Nanobody mutations against a Corallincola Hpt domain protein

The nanobody covered a helical surface on an Hpt domain-containing protein from Corallincola, where hydrophobic side chains lie among polar and charged ones. All structures and outcomes here were computed, and none was measured in an experiment.

Target sequence: MNTSCLSEETLEKLLADTGIALWPQLRTCFIDEAQSRVEALSNCSNDRQLLLRESHTLCTSGATFGAIVLSECAGRIEGLALAGSPEEINELIAQLERLWQQTQSELLAYQPKEP

Starting nanobody, numbered sequentially along the chain: QVQLVESGGGSVQAGGSLRLSCAASGRISSILLSAWFRQAPGKERENVAVILSSGGSTYYAESVKGRFTISRDNAKNTVYLQMNSLKPEDTAVYYCAALILVPGGGGRSFFPFYWGQGTQVTVSS

Folding the sequences together gives this model.
Amino acid sequence: MNTSCLSEETLEKLLADTGIALWPQLRTCFIDEAQSRVEALSNCSNDRQLLLRESHTLCTSGATFGAIVLSECAGRIEGLALAGSPEEINELIAQLERLWQQTQSELLAYQPKEP
Amino acid sequence: QVQLVESGGGSVQAGGSLRLSCAASGRISSILLSAWFRQAPGKERENVAVILSSGGSTYYAESVKGRFTISRDNAKNTVYLQMNSLKPEDTAVYYCAALILVPGGGGRSFFPFYWGQGTQVTVSS
């Protein structure tokens, strides 16, 4: 069973396009963006339009950087944003926060291979 | 959909200056990172400058540090490369690139690095 939060295949495809030397800047870019989105989601459970916008953005940015588990969780929040149960949304946000910590740790440990 | 268009290239004498512009158009949710790359004839494409959306942090290749400055105008979705003290070795096609999140219709979207078509810079000795 694969318990990783990252798709290394997705990361390898991204870095093939940009070059692996750019990884430190790309990683910083994503971590800062994702942190901002997770914080916004934690603080906007009563604002459904903001929930929709922030979760969608995190879902797409996570998918781009191979953060597939985080992206899936954000997508579930997005699906519930407009009309879903506040209790279910809050449970998913708590899950998202935990998944973000694991994802960030894995991103910091990831070492791209030379082609 | 999303397009990056470079401008400002041309021919200059060694020691001269040029300013490149890269305008992004289309539906854009956010721009996470903008960069300039260059490719000289017979060489692999190389990154020369990067600007991050968060905090405006910049990074430069050692060969251009102190001579080139990357900057952006968020209101215009435009990135600039100010190139000073140009050398014949700077002769290349310069490409703008960006990591852009595009608003989706409700599903997951994967948006790789977007690339412009390039602008020629020629520096005569």
């Amino acid at each position: 069973m694969n318990t990783s939060c990252l798709s290394e295949e997705t990361l390898e495809k991204l870095l093939a396009d940009t070059g692996i030397a750019l990884w430190p800047q790309l990683r910083t870019c994503f971590i800062d963006e994702a942190q901002s989105r997770v914080e916004a989601l934690s603080n906007c459970s009563n604002d459904r339009q903001l929930l929709l916008r922030e979760s969608h953005t995190l879902c797409t940015s996570g998918a781009t950087f191979g953060a597939i588990v985080l992206s899936e969780c954000a997508g579930r929040i997005e699906g519930l944003a407009l009309a879903g149960s506040p209790e279910e949304i809050n449970e998913l946000i708590a899950q998202l926060e935990r998944l973000w910590q694991q994802t960030q740790s894995e991103l910091l440990a990831y070492q791209p291979k030379e082609p | 959909q999303v397009q990056l268009v470079e401008s400002g290239g041309g021919s200059v004498q060694a020691g001269g200056s040029l300013r490149l512009s890269c305008a992004a158009s289309g539906r854009i949710s956010s721009i996470l990172l903008s960069a300039w790359f260059r490719q000289a004839p017979g060489k692999e494409r190389e990154n020369v400058a990067v600007i991050l959306s968060s905090g405006g942090s910049t990074y430069y290749a050692e060969s251009v540090k102190g001579r080139f400055t990357i900057s952006r105008d968020n209101a215009k979705n435009t990135v600039y490369l100010q190139m000073n003290s140009l050398k014949p070795e700077d002769t290349a096609v310069y490409y703008c690139a960006a990591l852009i999140l595009v608003p989706g219709g409700g599903g997951r979207s994967f948006f790789p690095f977007y690339w412009g078509q390039g602008t020629q810079v020629t520096v005569s000795s």

At the start, Leu32 and Leu33 in CDR1 and Val50, Leu52 and Tyr59 in CDR2 covered the target helix running through Gln25, Cys29 and Glu33. In CDR3, Leu99 met target Phe65 and Phe113 met target Thr18, while framework Arg45 and Trp115 hydrogen-bonded to target Asp17. Each mutant was built on the running best and compared with it.

S54K+R108A was a predicted gain and became the running best. In CDR2, Lys54 rested against target Asp32, which serine had only grazed. In CDR3, Ala108 brushed target His56 and Thr57, where arginine had held no steady contact, and the Ser109 backbone gained a hydrogen bond to target Thr60. Lysine suits an acidic neighbor, and alanine may fit better near target Arg53, but neither was tested alone.

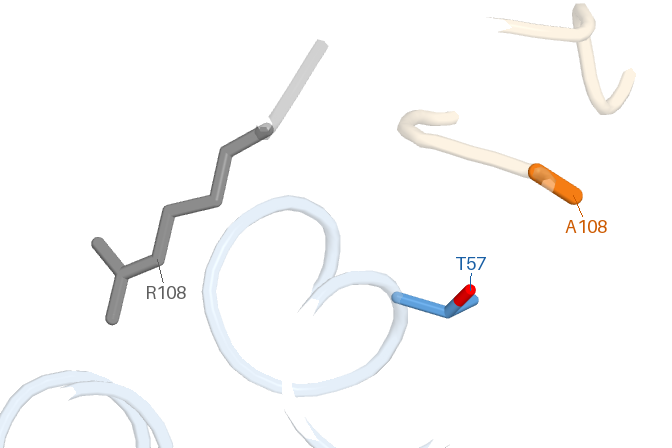
R108A near target Thr57, with the old side chain gray, the new one orange and target residues blue. Each close-up shows one of several predicted models, with close polar atoms joined by dashes; the text counts only contacts that most of the models share.

L33I+L52F+L101V was strongly disfavored by the calculation. Leu33 had spanned target Gln25, Leu26 and Cys29, but isoleucine kept only Leu26, and Phe52 took over that patch as the pose shifted. Val101 in CDR3 settled on target Thr60. All three remained hydrophobic, which suggests that shape mattered too.

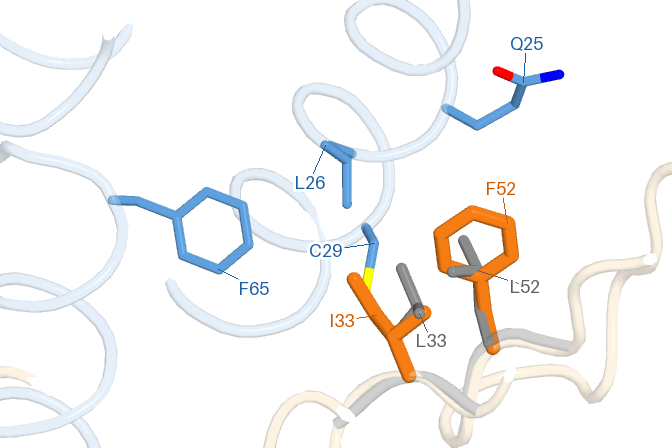
L33I and L52F with target Gln25, Leu26, Cys29 and Phe65.

G107H+F110H, both in CDR3, gave a large predicted loss. Gly107 had lightly touched target Arg53 and His56, and Phe110 target Thr60 and Thr64. Neither histidine found a steady partner, and several contacts elsewhere disappeared, perhaps because the loop sat differently.

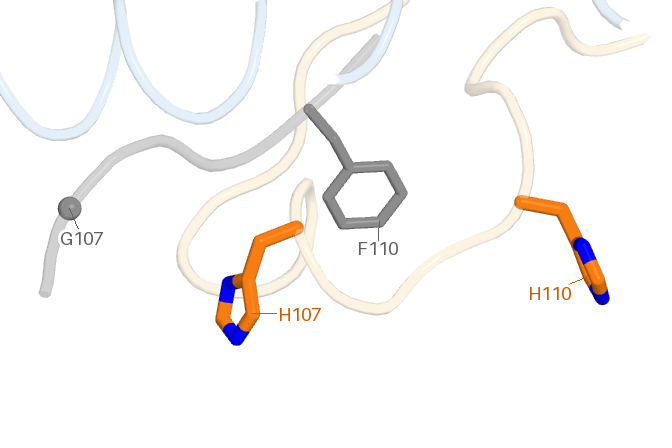
G107H and F110H, with no target residue near enough to draw.

L33T+L52I+S109P was predicted to be very damaging. The model could not place this mutant reliably, so its contacts are unknown. Threonine offers less hydrophobic surface than Leu33 had laid on the target, and proline restricts a backbone that had bonded to target Thr60. Either is a plausible cause, as is reshaping position 52.

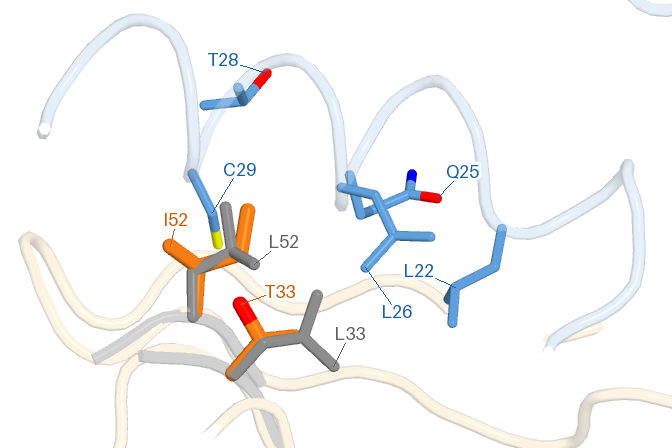
L33T and L52I with target Leu22, Gln25, Leu26, Thr28 and Cys29.

L32S+L99Q+F113L was also heavily disfavored. Ser32 only skimmed target Cys29, and Gln99 loosened the hold leucine had on target Leu26, Cys29 and Phe65. Leu113 kept target Thr18 but lost Leu22 and Leu26. Together, the smaller or more polar side chains probably left this hydrophobic patch poorly covered.

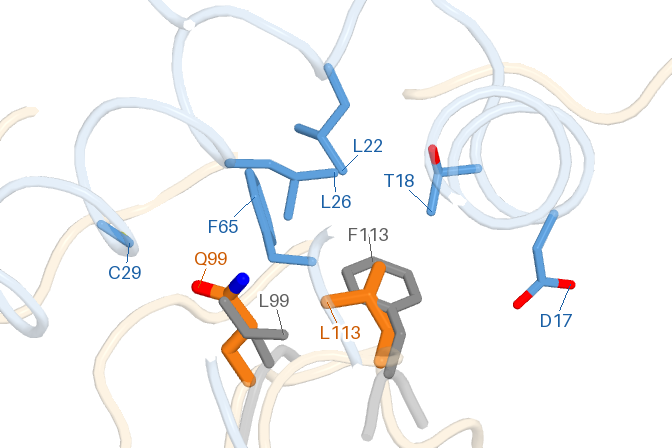
F113L and L99Q with target Asp17, Thr18, Leu22, Leu26, Cys29 and Phe65.

S30R+G104L+F111L was predicted to be advantageous, and all three mutations were kept. Ser30 in CDR1 had no regular partner, whereas Arg30 formed a salt bridge with target Glu33, despite the like charge of target Arg37 nearby. In CDR3, Leu104 added a light touch on target His56, and Leu111 retained target Ser61 and Phe65 while giving up Glu33. The salt bridge is an appealing explanation, though it was not isolated.

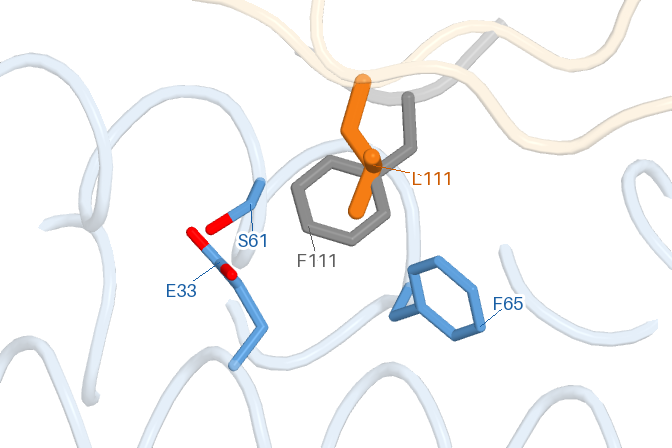
F111L with target Glu33, Ser61 and Phe65.

S29F produced a large predicted loss. The binder's Ser29 had made no lasting target contact, and the mutant had no dependable pose, so contacts cannot explain this. A bulky ring may have disturbed CDR1 itself.

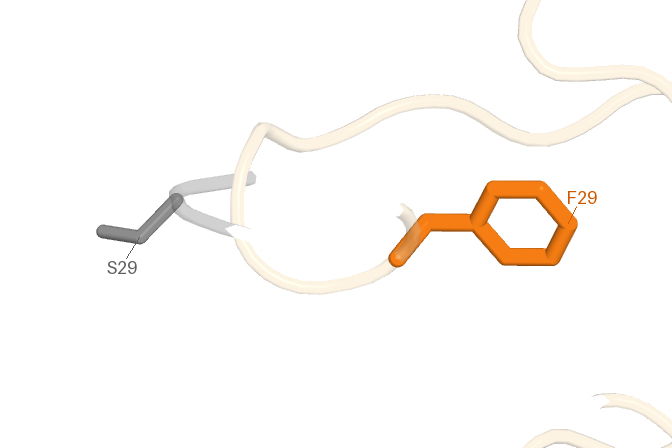
S29F, with no target residue within drawing range.

The calculation strongly disfavored L32V. Valine still lay against target Cys29, but Leu33 lost target Leu26, Ala108 lost target His56, and the Ser109 backbone lost its bond to target Thr57. The shorter, beta-branched side chain seems to have altered how the other residues sat.

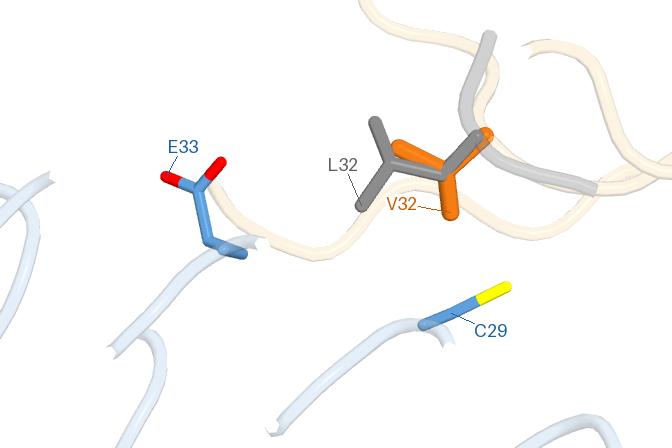
L32V beside target Cys29 and Glu33.

L32K+F110D was a predicted loss. Lys32 kept target Cys29 and added a salt bridge to Glu33, while Asp110 dropped phenylalanine's faint contact with target Thr60. The pose moved, gaining contacts for CDR3 but pulling Leu33, Phe37 and Leu52 off target Leu26, Leu22 and Gln25, respectively. The new charge pair apparently did not make up for the rearrangement.

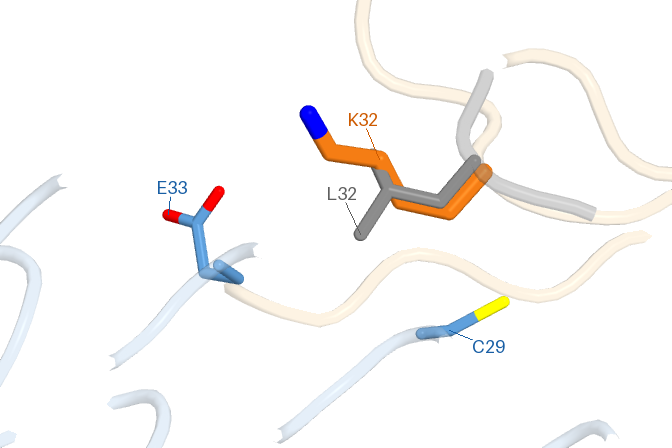
L32K beside target Cys29 and Glu33.

L33R was predicted to be severely damaging, and no trustworthy pose emerged. Leucine had nestled against target Gln25, Leu26 and Cys29, an uncharged patch likely to accommodate a long, charged side chain poorly.

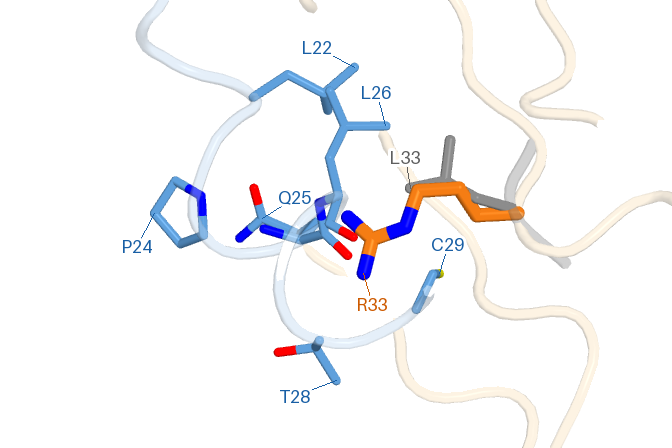
L33R with target Leu22, Pro24, Gln25, Leu26, Thr28 and Cys29.

R30Y+G107Y came out as a large predicted loss. Tyr30 replaced the salt bridge to target Glu33 with a hydrogen bond, and Tyr107 lost glycine's slight contact with target Arg53. The Ser109 bond to target Thr57 also went. Both the missing charge and the added loop bulk could have contributed.

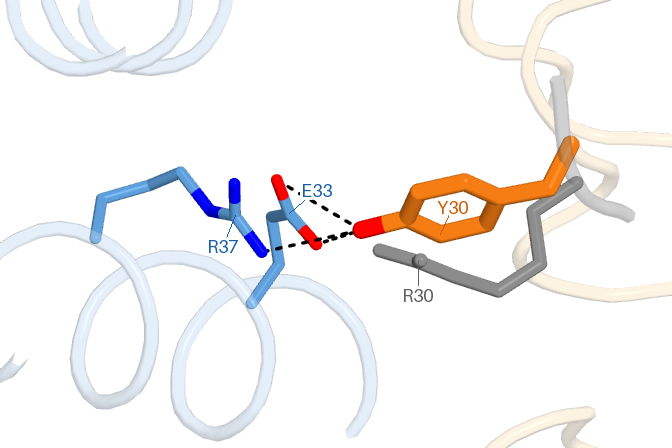
R30Y with target Glu33 and Arg37.

R30Y+K54Y was sharply disfavored as well. Here Tyr30 merely brushed target Glu33 and Arg37. Tyr54 leaned more fully on target Asp32 than lysine had, but the pose shifted and Leu33 and Leu52 left target Gln25. Removing both positive charges beside these acidic residues may have been the cost.

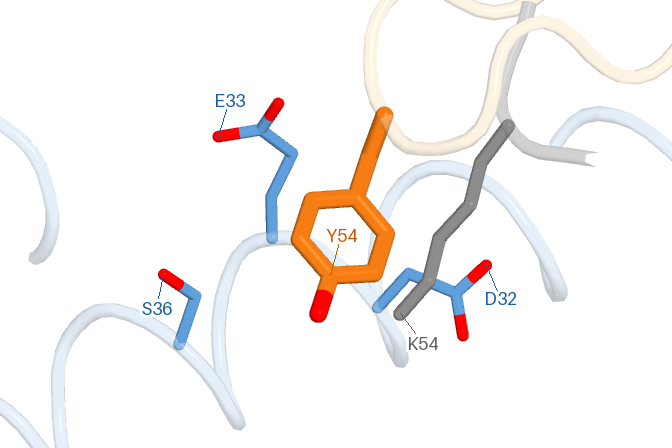
K54Y with target Asp32, Glu33 and Ser36.

G105P was favored by the calculation and joined the running best. Neither glycine nor proline at this CDR3 position held a steady target contact, so the contacts offer no explanation. Proline may have stiffened the loop in a useful shape.

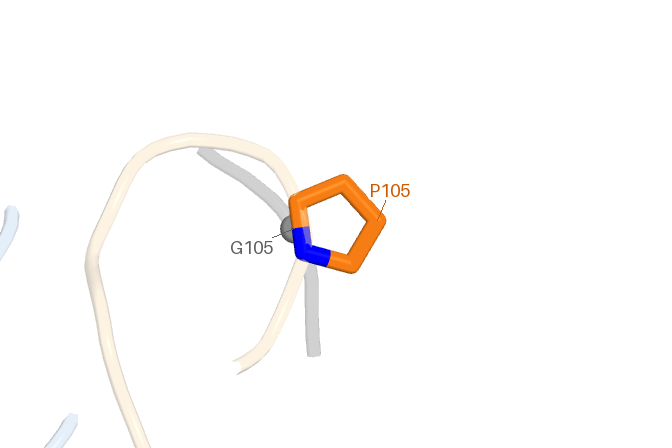
G105P, with no target residue close enough to show.

P103E brought a large predicted loss. Pro103 had no steady partner, and glutamate only grazed target Thr57. Despite some new contacts elsewhere, Leu101 lost target Glu33, Ala108 lost target His56, and Ser109 lost its backbone bond to target Thr57. This proline probably helped to organize CDR3.

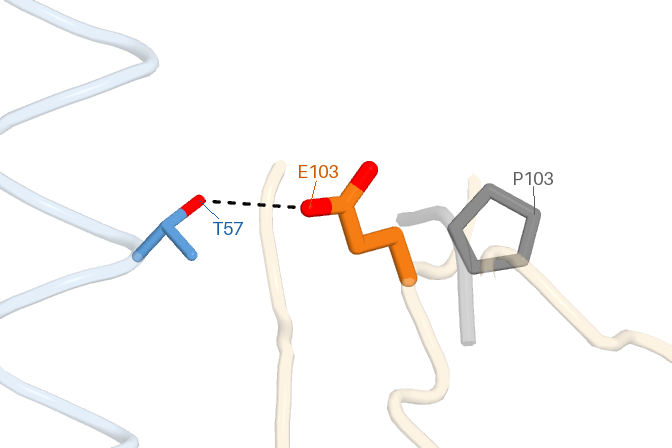
P103E near target Thr57.

Y59E+S109F was predicted to be tolerated, with no real change, and was not carried forward. Glu59 made weaker contact with target Gln25 than tyrosine had. Phe109 lay against target Arg37 and Thr57 while preserving the backbone bonds to Thr57 and Thr60, which evidently did not need serine's hydroxyl. The two effects may have been small or may have cancelled.

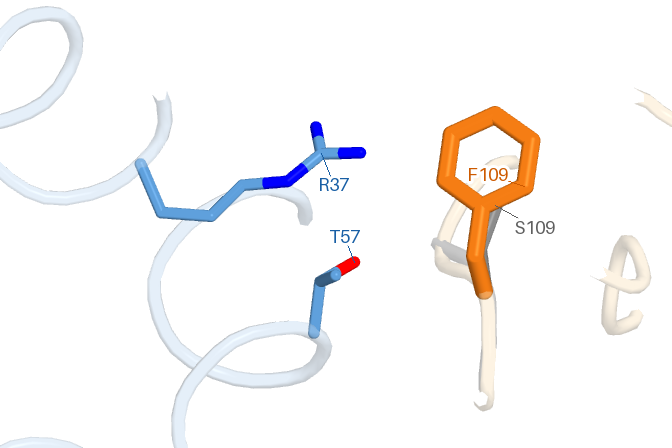
S109F with target Arg37 and Thr57.

Y59P+L104Q+A108E was predicted to be highly damaging. Pro59 loosened the contact with target Gln25, and Gln104, like leucine, just brushed target His56. Ala108 had sat against target Arg53 and His56. Glu108 instead formed a salt bridge with target Arg37, came near the like-charged Glu33, and took over Ser109's backbone bonds to target Thr57 and Thr60. The loop appears to have slipped by one residue, although proline could also have strained CDR2.

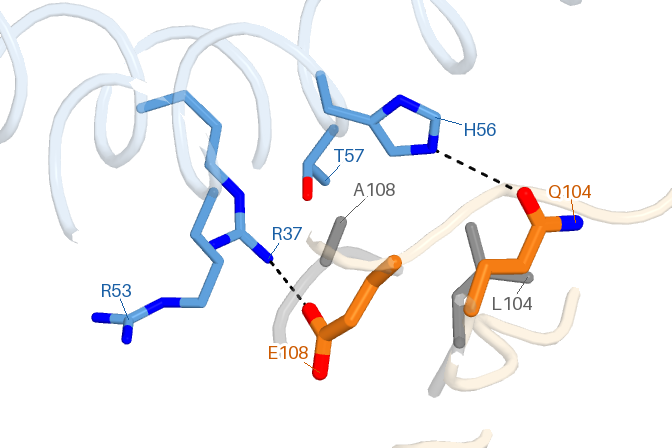
A108E and L104Q with target Arg37, Arg53, His56 and Thr57.

G107I gave a large predicted loss. Isoleucine grazed target His56 where glycine had grazed Arg53. Lys54 gained a hydrogen bond to target Ser36, but Leu101 and Ala108 came away from target Glu33 and His56. Together with the histidine and tyrosine mutants, this suggests that the loop needed glycine's small size or backbone freedom.

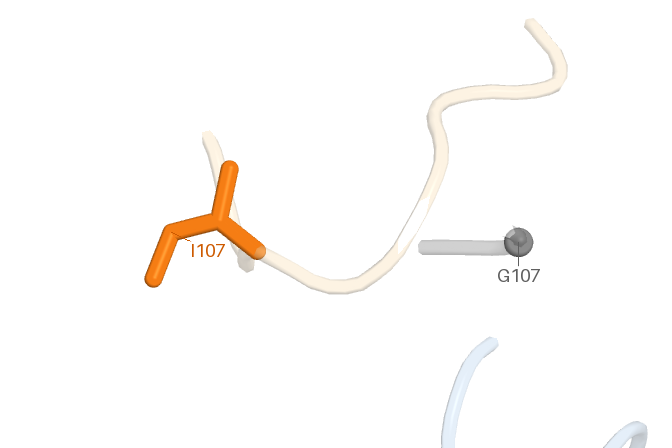
G107I, with no target residue near enough to appear.

The best design overall was S30R+S54K+G104L+G105P+R108A+F111L. The calculation favored it by a wide margin over the start and modelled its interface with confidence.

Final sequence: QVQLVESGGGSVQAGGSLRLSCAASGRISRILLSAWFRQAPGKERENVAVILSKGGSTYYAESVKGRFTISRDNAKNTVYLQMNSLKPEDTAVYYCAALILVPLPGGASFLPFYWGQGTQVTVSS

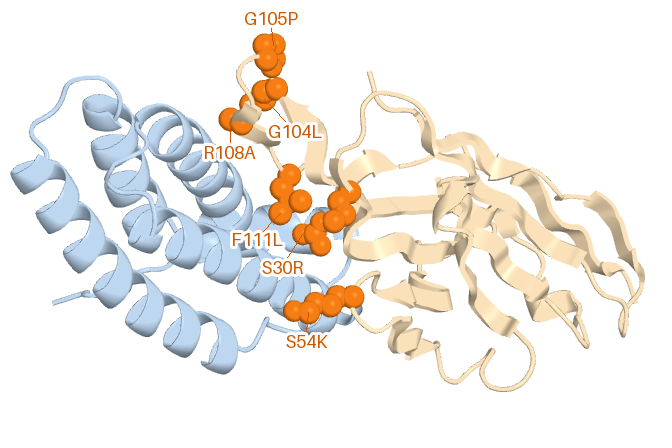
The whole final complex, with the target pale blue, the binder pale orange and the changed side chains as orange spheres.

For this target, the predictions favor well-fitted hydrophobic cover over its Leu22, Leu26, Cys29 and Phe65 and the adjoining Gln25. In the binder, that meant leucines at 32, 33, 52, 99 and 111, supported by Phe37, Val50 and Phe113. At the edges they favor a positive residue at binder position 30 facing target Glu33, and perhaps another at 54 near target Asp32. Framework Arg45 and Trp115 still bonded to target Asp17, though neither was varied.

In CDR3, the predictions favor Pro103, Pro105, Gly107 and a small residue at 108, with the backbone of 109 placed to bond to target Thr57 and Thr60. They argue against replacing the binder's Leu32 or Leu33, even conservatively, against bulk at its positions 29 and 107, and against adding salt bridges at the expense of existing contacts.